# Side-chain edits to a minibinder for a Mycoplasmopsis bovis protein

The starting design was a helical minibinder of 67 residues, modelled against the Impact N-terminal domain-containing protein of Mycoplasmopsis bovis.

Target sequence: MYVARCEYEIKKSRFIGYVFDILSKEEVKTYEQMLRKEHKKSTHICHAYSFYNNQSHNSGFNDDGEPSGTAGRPIARAIQLKSVENIAVFVVRYYGGIKLGGGGLIRAYNKCANLVIDEYINIKRG

Starting binder sequence: DEEEEEEQEEERELIEELMERGGFEAFMEMFDQFMAMIEANEDDDEDVEEFDRMFREFLKRELAKYQ

Modelled complex:
């Protein structure tokens, strides 16, 4: 189950961030499937992850139909700059009727990811 | 709204061409550079139209390097 959850809205698009603890890529797929069942009407469910497995670092991201690099990479950057590990961050987007270009998408995904990672850090501290 | 769809398609084509010409690592570093640029800018986080304009200009400048 998720550790942290947030919501962020801009130009009527709704972004819902989730942070999960993970130790494997299989867990990323499991949580993705779970979120798709919960959010059947969402437009995109994008993610990034970073974890260690037997001292090997594994990371990745997925744009889920957003233009390449505009969603998953901004999420991955938030993980990197916050220096958190062994997590997957998902951002679920519900299109609000006002289109965002690539710059707006990059900003929105990064902002949502930063908000939910900050909540994750607060929860882990205590 | 049809006009906005054409702009997004043009943007996707620029992104795809940059990835083909520069390769995956350079393409990802380009996004990191753009994100660092807007992070250093302390303007209003909600001015998405400005970010969209900046991004399209950034993509065109990056593509011109492969001329």
């Amino acid at each position: 189950m998720y550790v942290a959850r947030c919501e962020y809205e801009i130009k009527k698009s709704r972004f819902i961030g989730y942070v999960f603890d993970i130790l494997s890529k299989e867990e990323v797929k499991t949580y993705e499937q779970m979120l798709r069942k919960e959010h059947k009407k969402s437009t995109h469910i994008c993610h990034a992850y970073s974890f260690y497995n037997n001292q090997s670092h594994n990371s990745g991201f997925n744009d889920d139909g957003e233009p390449s690099g505009t969603a998953g990479r901004p999420i991955a950057r938030a993980i990197q700059l916050k220096s958190v590990e062994n997590i997957a961050v998902f951002v679920v987007r519900y299109y609000g009727g006002i289109k965002l270009g690539g710059g707006g998408l990059i900003r929105a995904y990064n902002k949502c990811a930063n908000l939910v990672i900050d909540e994750y850090i607060n929860i882990k501290r205590g | 709204d049809e006009e906005e769809e054409e702009e997004q398609e043009e943007e996707r084509e620029l992104i795809e061409e940059l990835m083909e010409r520069g390769g995956f690592e350079a393409f990802m570093e380009m996004f990191d550079q753009f994100m660092a640029m807007i992070e250093a800018n302390e303007d209003d986080d909600e001015d998405v139209e400005e970010f969209d304009r900046m991004f399209r200009e950034f993509l065109k400048r990056e593509l011109a390097k492969y001329q």

The binder's second and third helices lay against the target's Arg73 helix and its glycine-rich stretch from Gly101 to Gly104, while the first helix reached target Lys99. All structures were computed, and every effect on binding was judged from a model's assessment of the interface, not measured. Residues belong to the binder unless labelled as the target's.

## Valine in place of Met28, tyrosine in place of Phe51

Predicted affinity was about the same as for the starting design, which remained the running best. In helix 3, Tyr51 added a hydrogen bond to target Arg107. In helix 2, the shorter Val28 lost target Phe61 and only grazed target Arg73, so gain and loss may have cancelled.

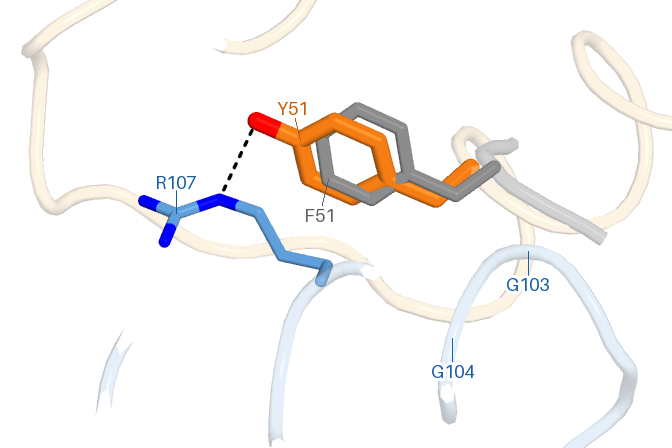
Tyrosine in place of Phe51 near target Gly103 and Arg107, with the old side chain gray, the new one orange and target residues blue. The close-ups each come from a single predicted structure, whose polar contacts are dashed; the description keeps to bonds found in a majority of the models.

## Glutamate in place of Met28, leucine in place of Phe31, tyrosine in place of Phe51

Predicted affinity was higher, and this variant became the running best. Glu28 formed a salt bridge with target Arg73, while Leu31, one turn along helix 2, traded target Thr70 and Ile106 for that arginine. Tyr51 again hydrogen-bonded to target Arg107. Since the previous variant also had the tyrosine, the difference lay with the helix 2 pair, plausibly through charge complementarity.

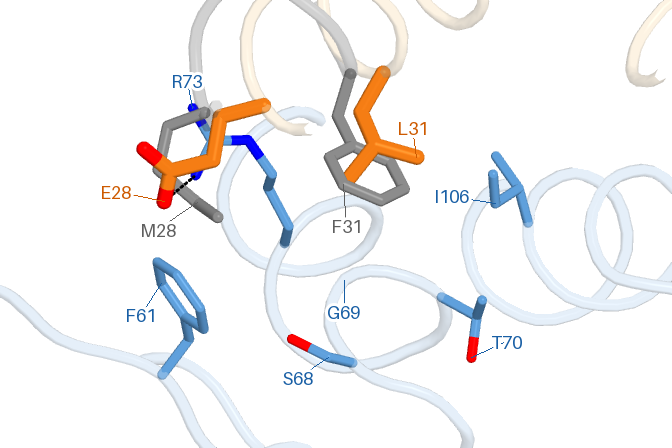
Glutamate and leucine in place of Met28 and Phe31, near target Gly69 and Arg73.

## Asparagine in place of Asp1, valine in place of Ile38, glutamine in place of Asp52

This variant had lower predicted affinity than the running best. Asp52, in helix 3, had hydrogen-bonded to the backbone of target Gly101, Gly103 and Gly104, whereas Gln52 bonded to target Leu100 instead. Glycines leave backbone amides accessible to a carboxylate, so losing it was a likely cost. Val38 in helix 2 made only faint contacts, and position 1 made no steady ones.

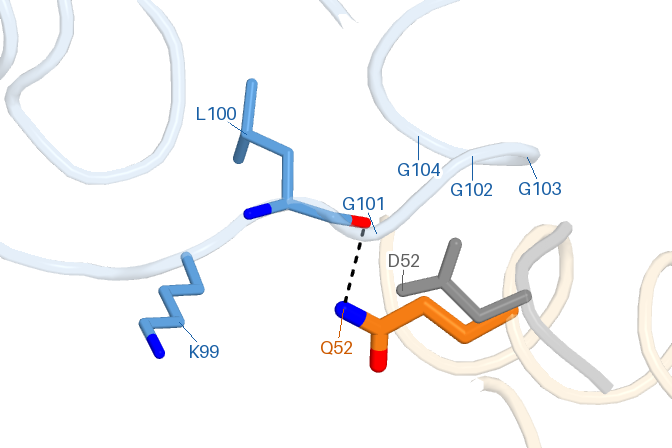
Glutamine in place of Asp52, beside target Leu100 to Gly104.

## Leucine in place of Gln8, isoleucine in place of Met35

Predicted affinity rose, and both edits were carried forward. Leu8 in helix 1 still rested on target Lys99, and Ile35 in helix 2 kept target Arg73, Pro74 and Arg77. Nearby, Ile38 gained target Ile106. Branched hydrocarbons may have fitted the nonpolar stems of these basic residues better, though neither edit was tested alone.

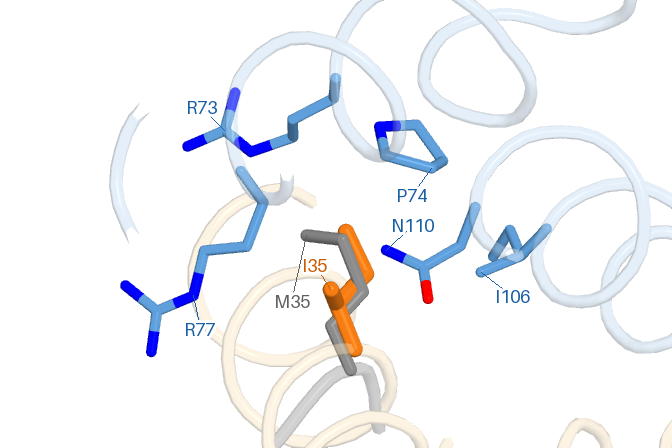
Isoleucine in place of Met35, near target Arg73, Pro74 and Arg77.

## Tyrosine in place of Phe34, asparagine in place of Glu42, leucine in place of Asp43

The outcome was lower predicted affinity. Tyr34 in helix 2 added a hydrogen bond to the backbone of target Gly103, but Tyr51 lost that glycine and Ile38 lost target Ile106. The hydroxyl may have crowded its neighbours. Loop positions 42 and 43 had little or no target contact before or after.

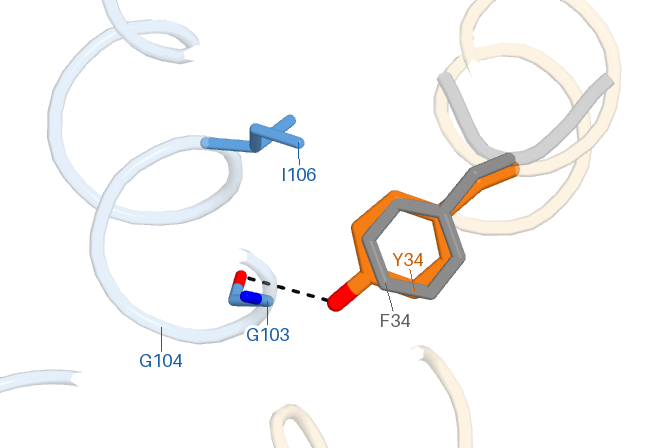
Tyrosine in place of Phe34, near target Gly103 and Ile106.

## Valine in place of Ile38, alanine in place of Glu39, isoleucine in place of Val48

Predicted affinity was higher, making this the running best. In helix 3, the larger Ile48 kept target Ile10, Lys11 and Leu100 and added target Gly104 and Arg107. Val38 gained target Asn110. Ala39 gave up a salt bridge to target Arg77, while Glu42 found one with target Lys82. Smaller helix 2 side chains, together with fuller packing at position 48, may have let the binder settle more snugly.

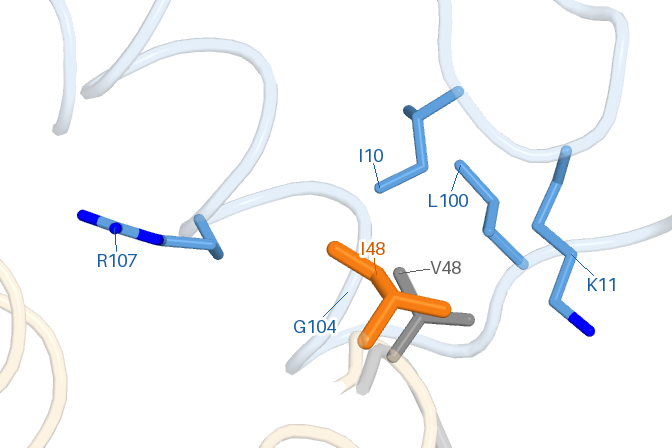
Isoleucine in place of Val48, among target Ile10, Lys11, Leu100 and Arg107.

## Tyrosine in place of Phe27, aspartate in place of Glu42, glutamate in place of Asp52

Predicted affinity hardly moved, and the running best stood. Glu52 preserved the hydrogen bonds to the target's glycines, and Asp42 paired with target Lys111 instead of Lys82. Position 27 in helix 2 only brushed target Ser68 with either ring.

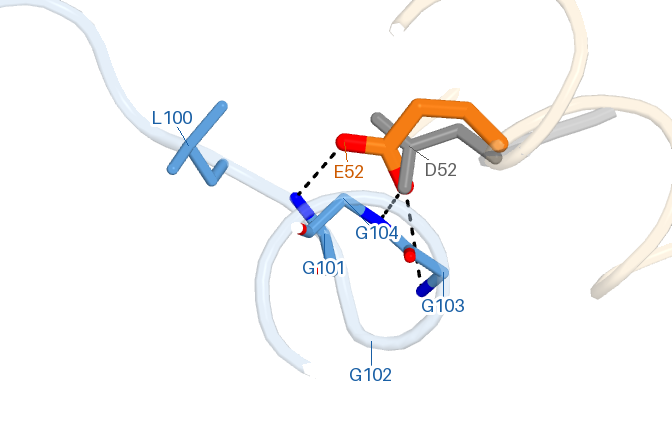
Glutamate in place of Asp52, beside target Gly101 to Gly104.

## Aspartate in place of Leu8, tyrosine in place of Glu49, serine in place of Asp52

Predicted affinity was far lower. Asp8 scarcely reached target Lys99, and Tyr49 in helix 3 lay against target Lys11 without the former salt bridge. Ser52 exchanged the glycine hydrogen bonds for one to target Leu100. Any of these losses could have contributed.

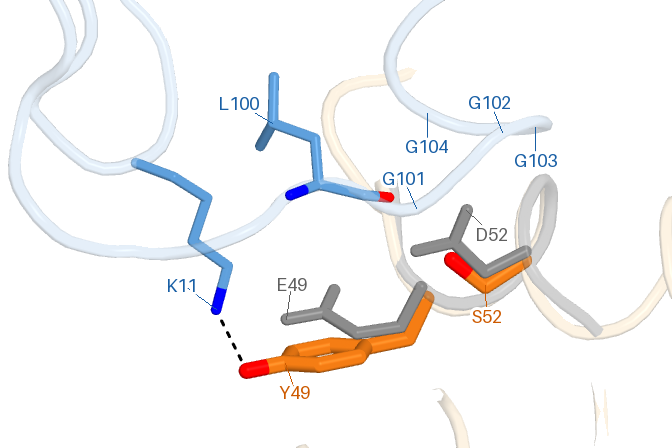
Tyrosine and serine in place of Glu49 and Asp52, near target Lys11 and Leu100 to Gly104.

## Glutamate in place of Asp32, aspartate in place of Glu42, threonine in place of Glu49

A large fall in predicted affinity followed. The binder shifted, and the edited positions lost their respective salt bridges to target Arg73, Lys82 and Lys11. Aspartate at 42 had been tolerated earlier, which pointed toward position 32 in helix 2, position 49, or the combination.

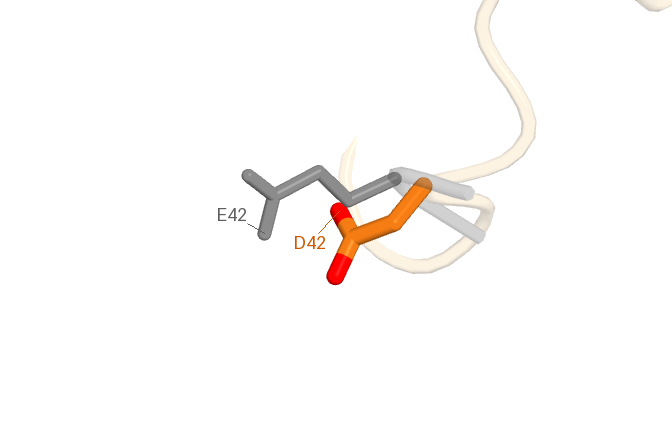
Aspartate in place of Glu42, with the old binder overlaid on the new pose and no target residue close enough to draw.

## Valine in place of Glu28, aspartate in place of Glu42

Predicted affinity was lower. Val28 packed against target Phe61 and Arg73 but could not form a salt bridge, and Asp42 lost target Lys82. Ile35 and Val38 both left target Ile106, suggesting that the charge at 28 had helped position helix 2.

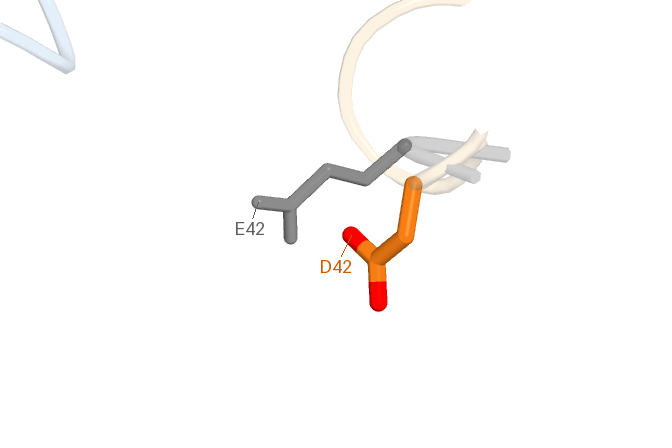
Aspartate in place of Glu42, with the old binder superimposed on the new pose and no target residue within drawing range.

## Lysine in place of Arg12, glutamine in place of Ala39, tryptophan in place of Phe55

Here too, predicted affinity was lower. Lys12 in helix 1 avoided the like-charge approach to target Lys99, and Gln39 hydrogen-bonded to target Asn110 and Asn114. Trp55 in helix 3 kept target Gly102, Gly103 and Ile106. These contacts did not explain the decline.

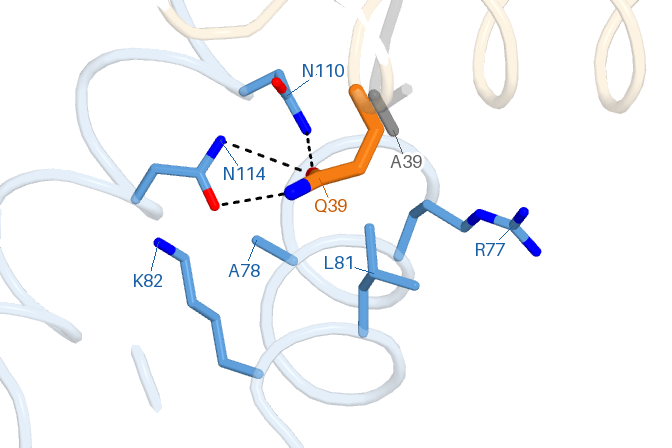
Glutamine in place of Ala39, near target Arg77, Leu81, Asn110 and Asn114.

## Aspartate in place of Glu49, tyrosine in place of Phe55

Predicted affinity dropped sharply. The binder could not be placed reliably, so new contacts were unknown. The shorter acid may have failed to reach target Lys11, or the hydroxyl may have disturbed packing on the target's glycines.

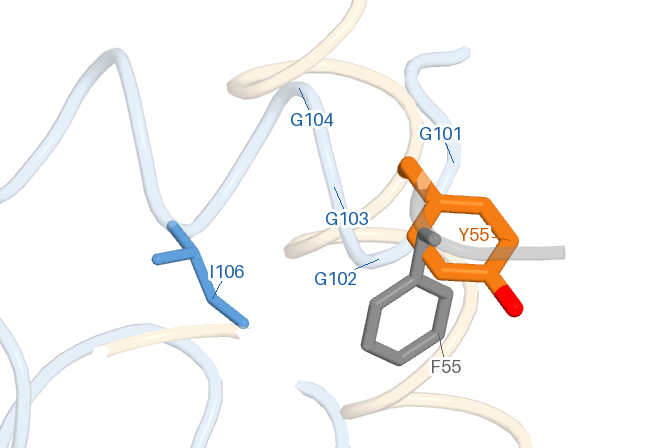
Tyrosine in place of Phe55 near target Gly102, Gly103 and Ile106, with the variant overlaid on the earlier pose.

## Aspartate in place of Glu42, glutamate in place of Asp52

Predicted affinity was essentially unchanged, and neither edit was kept. Asp42 bridged to target Lys82 and Lys111, while Glu52 retained the glycine hydrogen bonds. Both positions apparently accepted either acid.

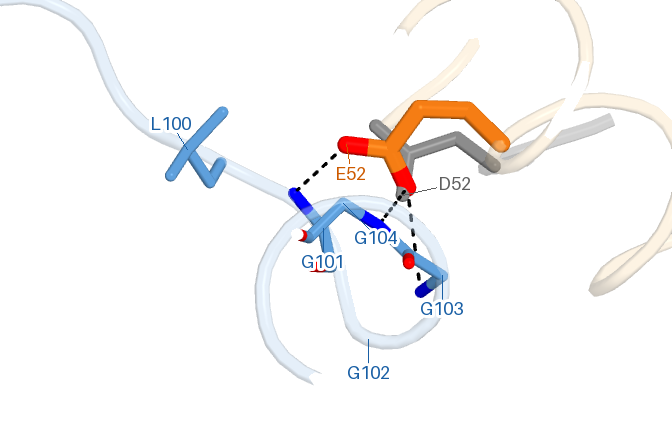
Glutamate in place of Asp52, near target Gly101, Gly103 and Gly104.

## Valine in place of each of Glu11, Phe24 and Phe34

These edits lowered predicted affinity. Val11 in helix 1 could not keep the hydrogen bond to the backbone of target Gly102, and Val34 lost target Gly103. Position 24 in helix 2 had been marginal already. The binder shifted, perhaps because its hold on the glycines had loosened.

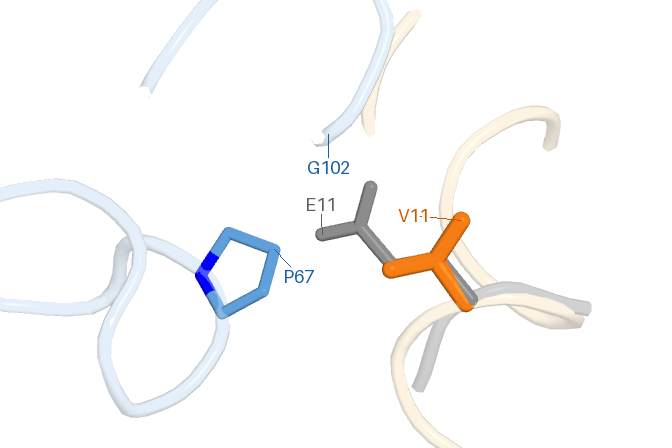
Valine in place of Glu11 near target Pro67 and Gly102, with the old binder overlaid on the new pose.

## Valine in place of Glu28, serine in place of Asn41, glutamate in place of Asp52

Predicted affinity was much lower. Val28 again forfeited the salt bridge to target Arg73, Glu52 lost the bond to target Gly103, and loop position 41 stayed peripheral. Glu52 had been tolerated twice, making position 28 the likelier cause, perhaps compounded by the other edits.

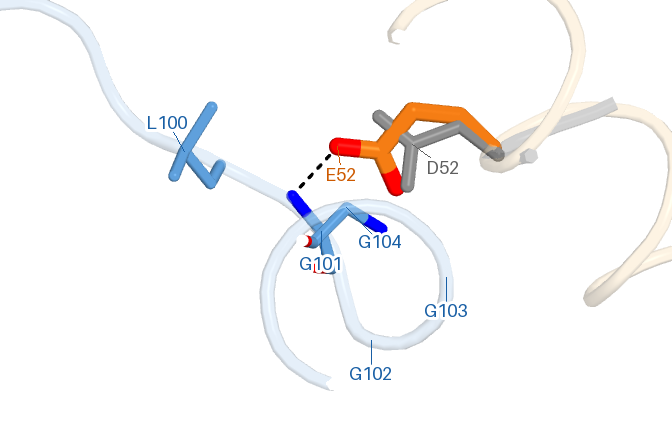
Glutamate in place of Asp52, alongside target Leu100 to Gly104.

## Histidine in place of Glu11, phenylalanine in place of Leu31, leucine in place of Phe34

The variant's predicted affinity was far lower. Phe31 gained packing on target Gly69, Thr70 and Ile106, but His11 lost the hydrogen bond to target Gly102, and Leu34 lost target Gly103. The binder moved, again suggesting that the glycine contacts had anchored it.

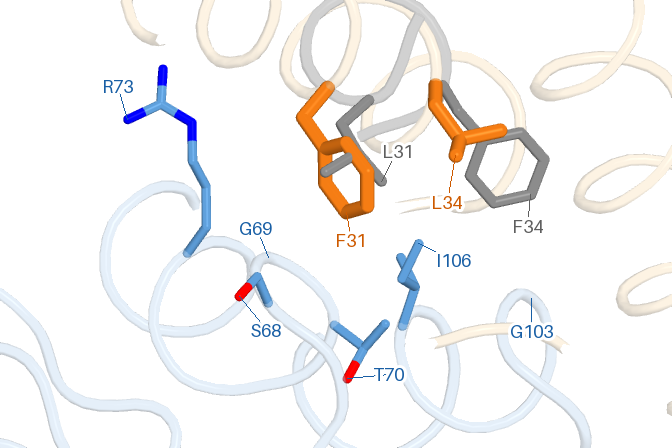
Phenylalanine and leucine in place of Leu31 and Phe34, near target Gly69, Gly103 and Ile106.

## Threonine in place of Ile15, aspartate in place of Ala36

Predicted affinity stayed level, so the running best remained. Asp36 in helix 2 formed a salt bridge with target Arg77, and position 15 in helix 1 stayed out of steady contact. Pairing with this arginine seemed to add little.

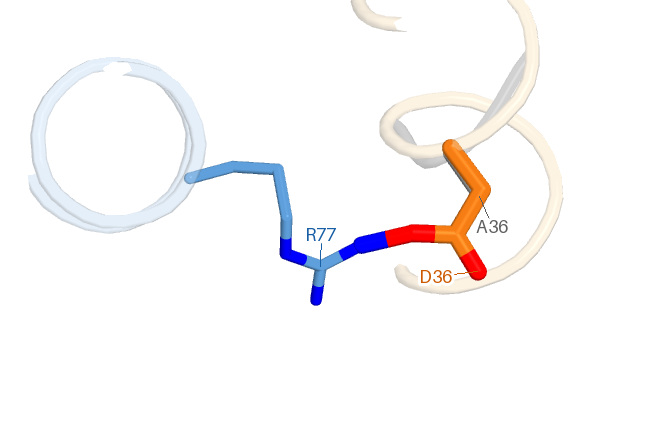
Aspartate in place of Ala36, beside target Arg77.

## Glutamine in place of Glu42, tryptophan in place of Asp44, tyrosine in place of Phe55

There was no clear change in predicted affinity, and the edits were dropped. In the loop, Gln42 traded its salt bridge for a hydrogen bond to target Asn114, and Trp44 lay on target Lys111 and Leu115. Tyr55 kept the phenylalanine's contacts, hinting that Asp49 had driven the earlier fall seen with this tyrosine.

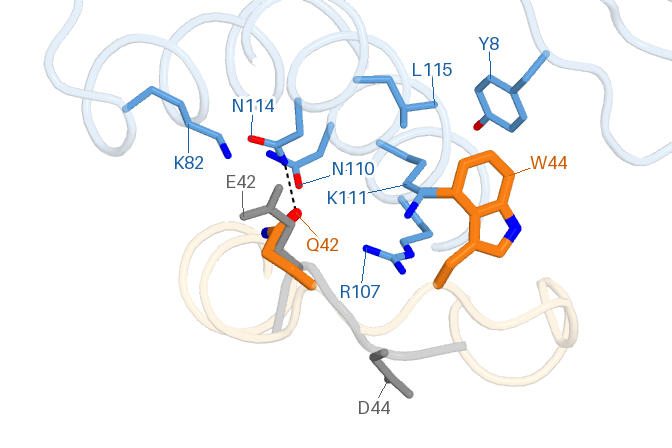
Glutamine and tryptophan in place of Glu42 and Asp44, near target Lys111, Asn114 and Leu115.

## Serine in place of Glu11, tryptophan in place of Asp45, serine in place of Phe55

Predicted affinity fell steeply, and no dependable binding position emerged. The serines replaced two side chains that had held target Gly102, a plausible cause, although the bulky Trp45 in the loop could also have contributed.

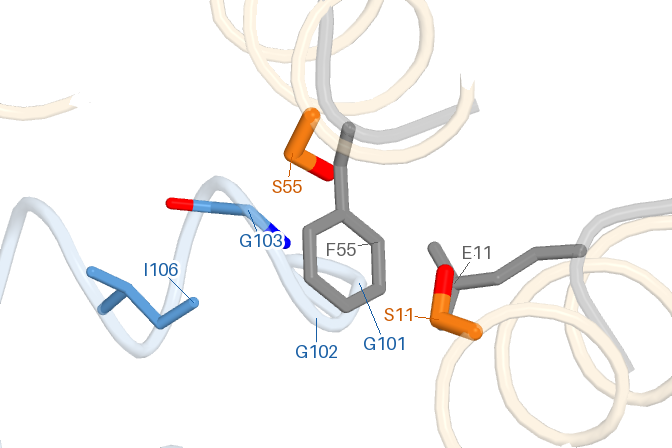
Serines in place of Glu11 and Phe55, near target Gly101 to Gly103 and Ile106.

## The final design

The best design overall carried Leu8, Glu28, Leu31, Ile35, Val38, Ala39, Ile48 and Tyr51. Its predicted affinity was far higher than that of the starting design, and its interface was modelled with confidence.

Final binder sequence: DEEEEEELEEERELIEELMERGGFEAFEEMLDQFIAMVAANEDDDEDIEEYDRMFREFLKRELAKYQ

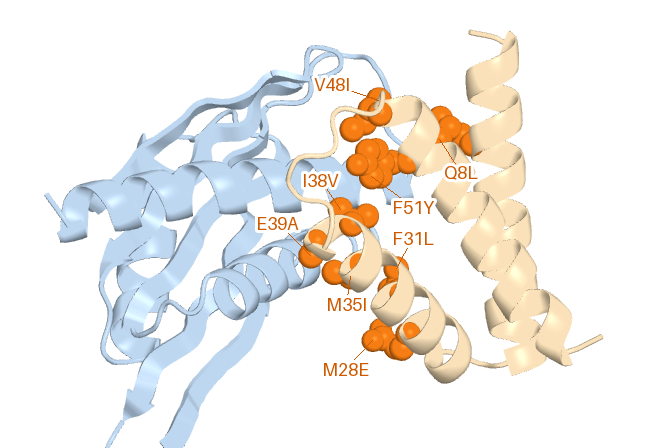
The final complex, with the target pale blue, the binder pale orange and side chains that differ from the start as orange spheres.

The predictions favored surrounding the target's glycine-rich stretch with carboxylates and rings: glutamate at binder position 11, either acid at 52, phenylalanine at 34, and aromatics at 51 and 55. They also favored Glu28 and Asp32 facing target Arg73, and Glu49 facing target Lys11. Branched hydrocarbons suited positions 8, 35, 38 and 48, against target Lys99, Pro74, Ile106 and Leu100 respectively.

Because edits came in groups, these preferences remained inferences. Predicted affinity was lower in every variant that replaced Glu11, Phe34 or Glu49, removed the acid at 52, or exchanged Glu28 for valine, so the predictions favored avoiding those changes. Loop positions 42 and 44 were more forgiving, and extra polar contacts around target Arg77 brought no evident benefit.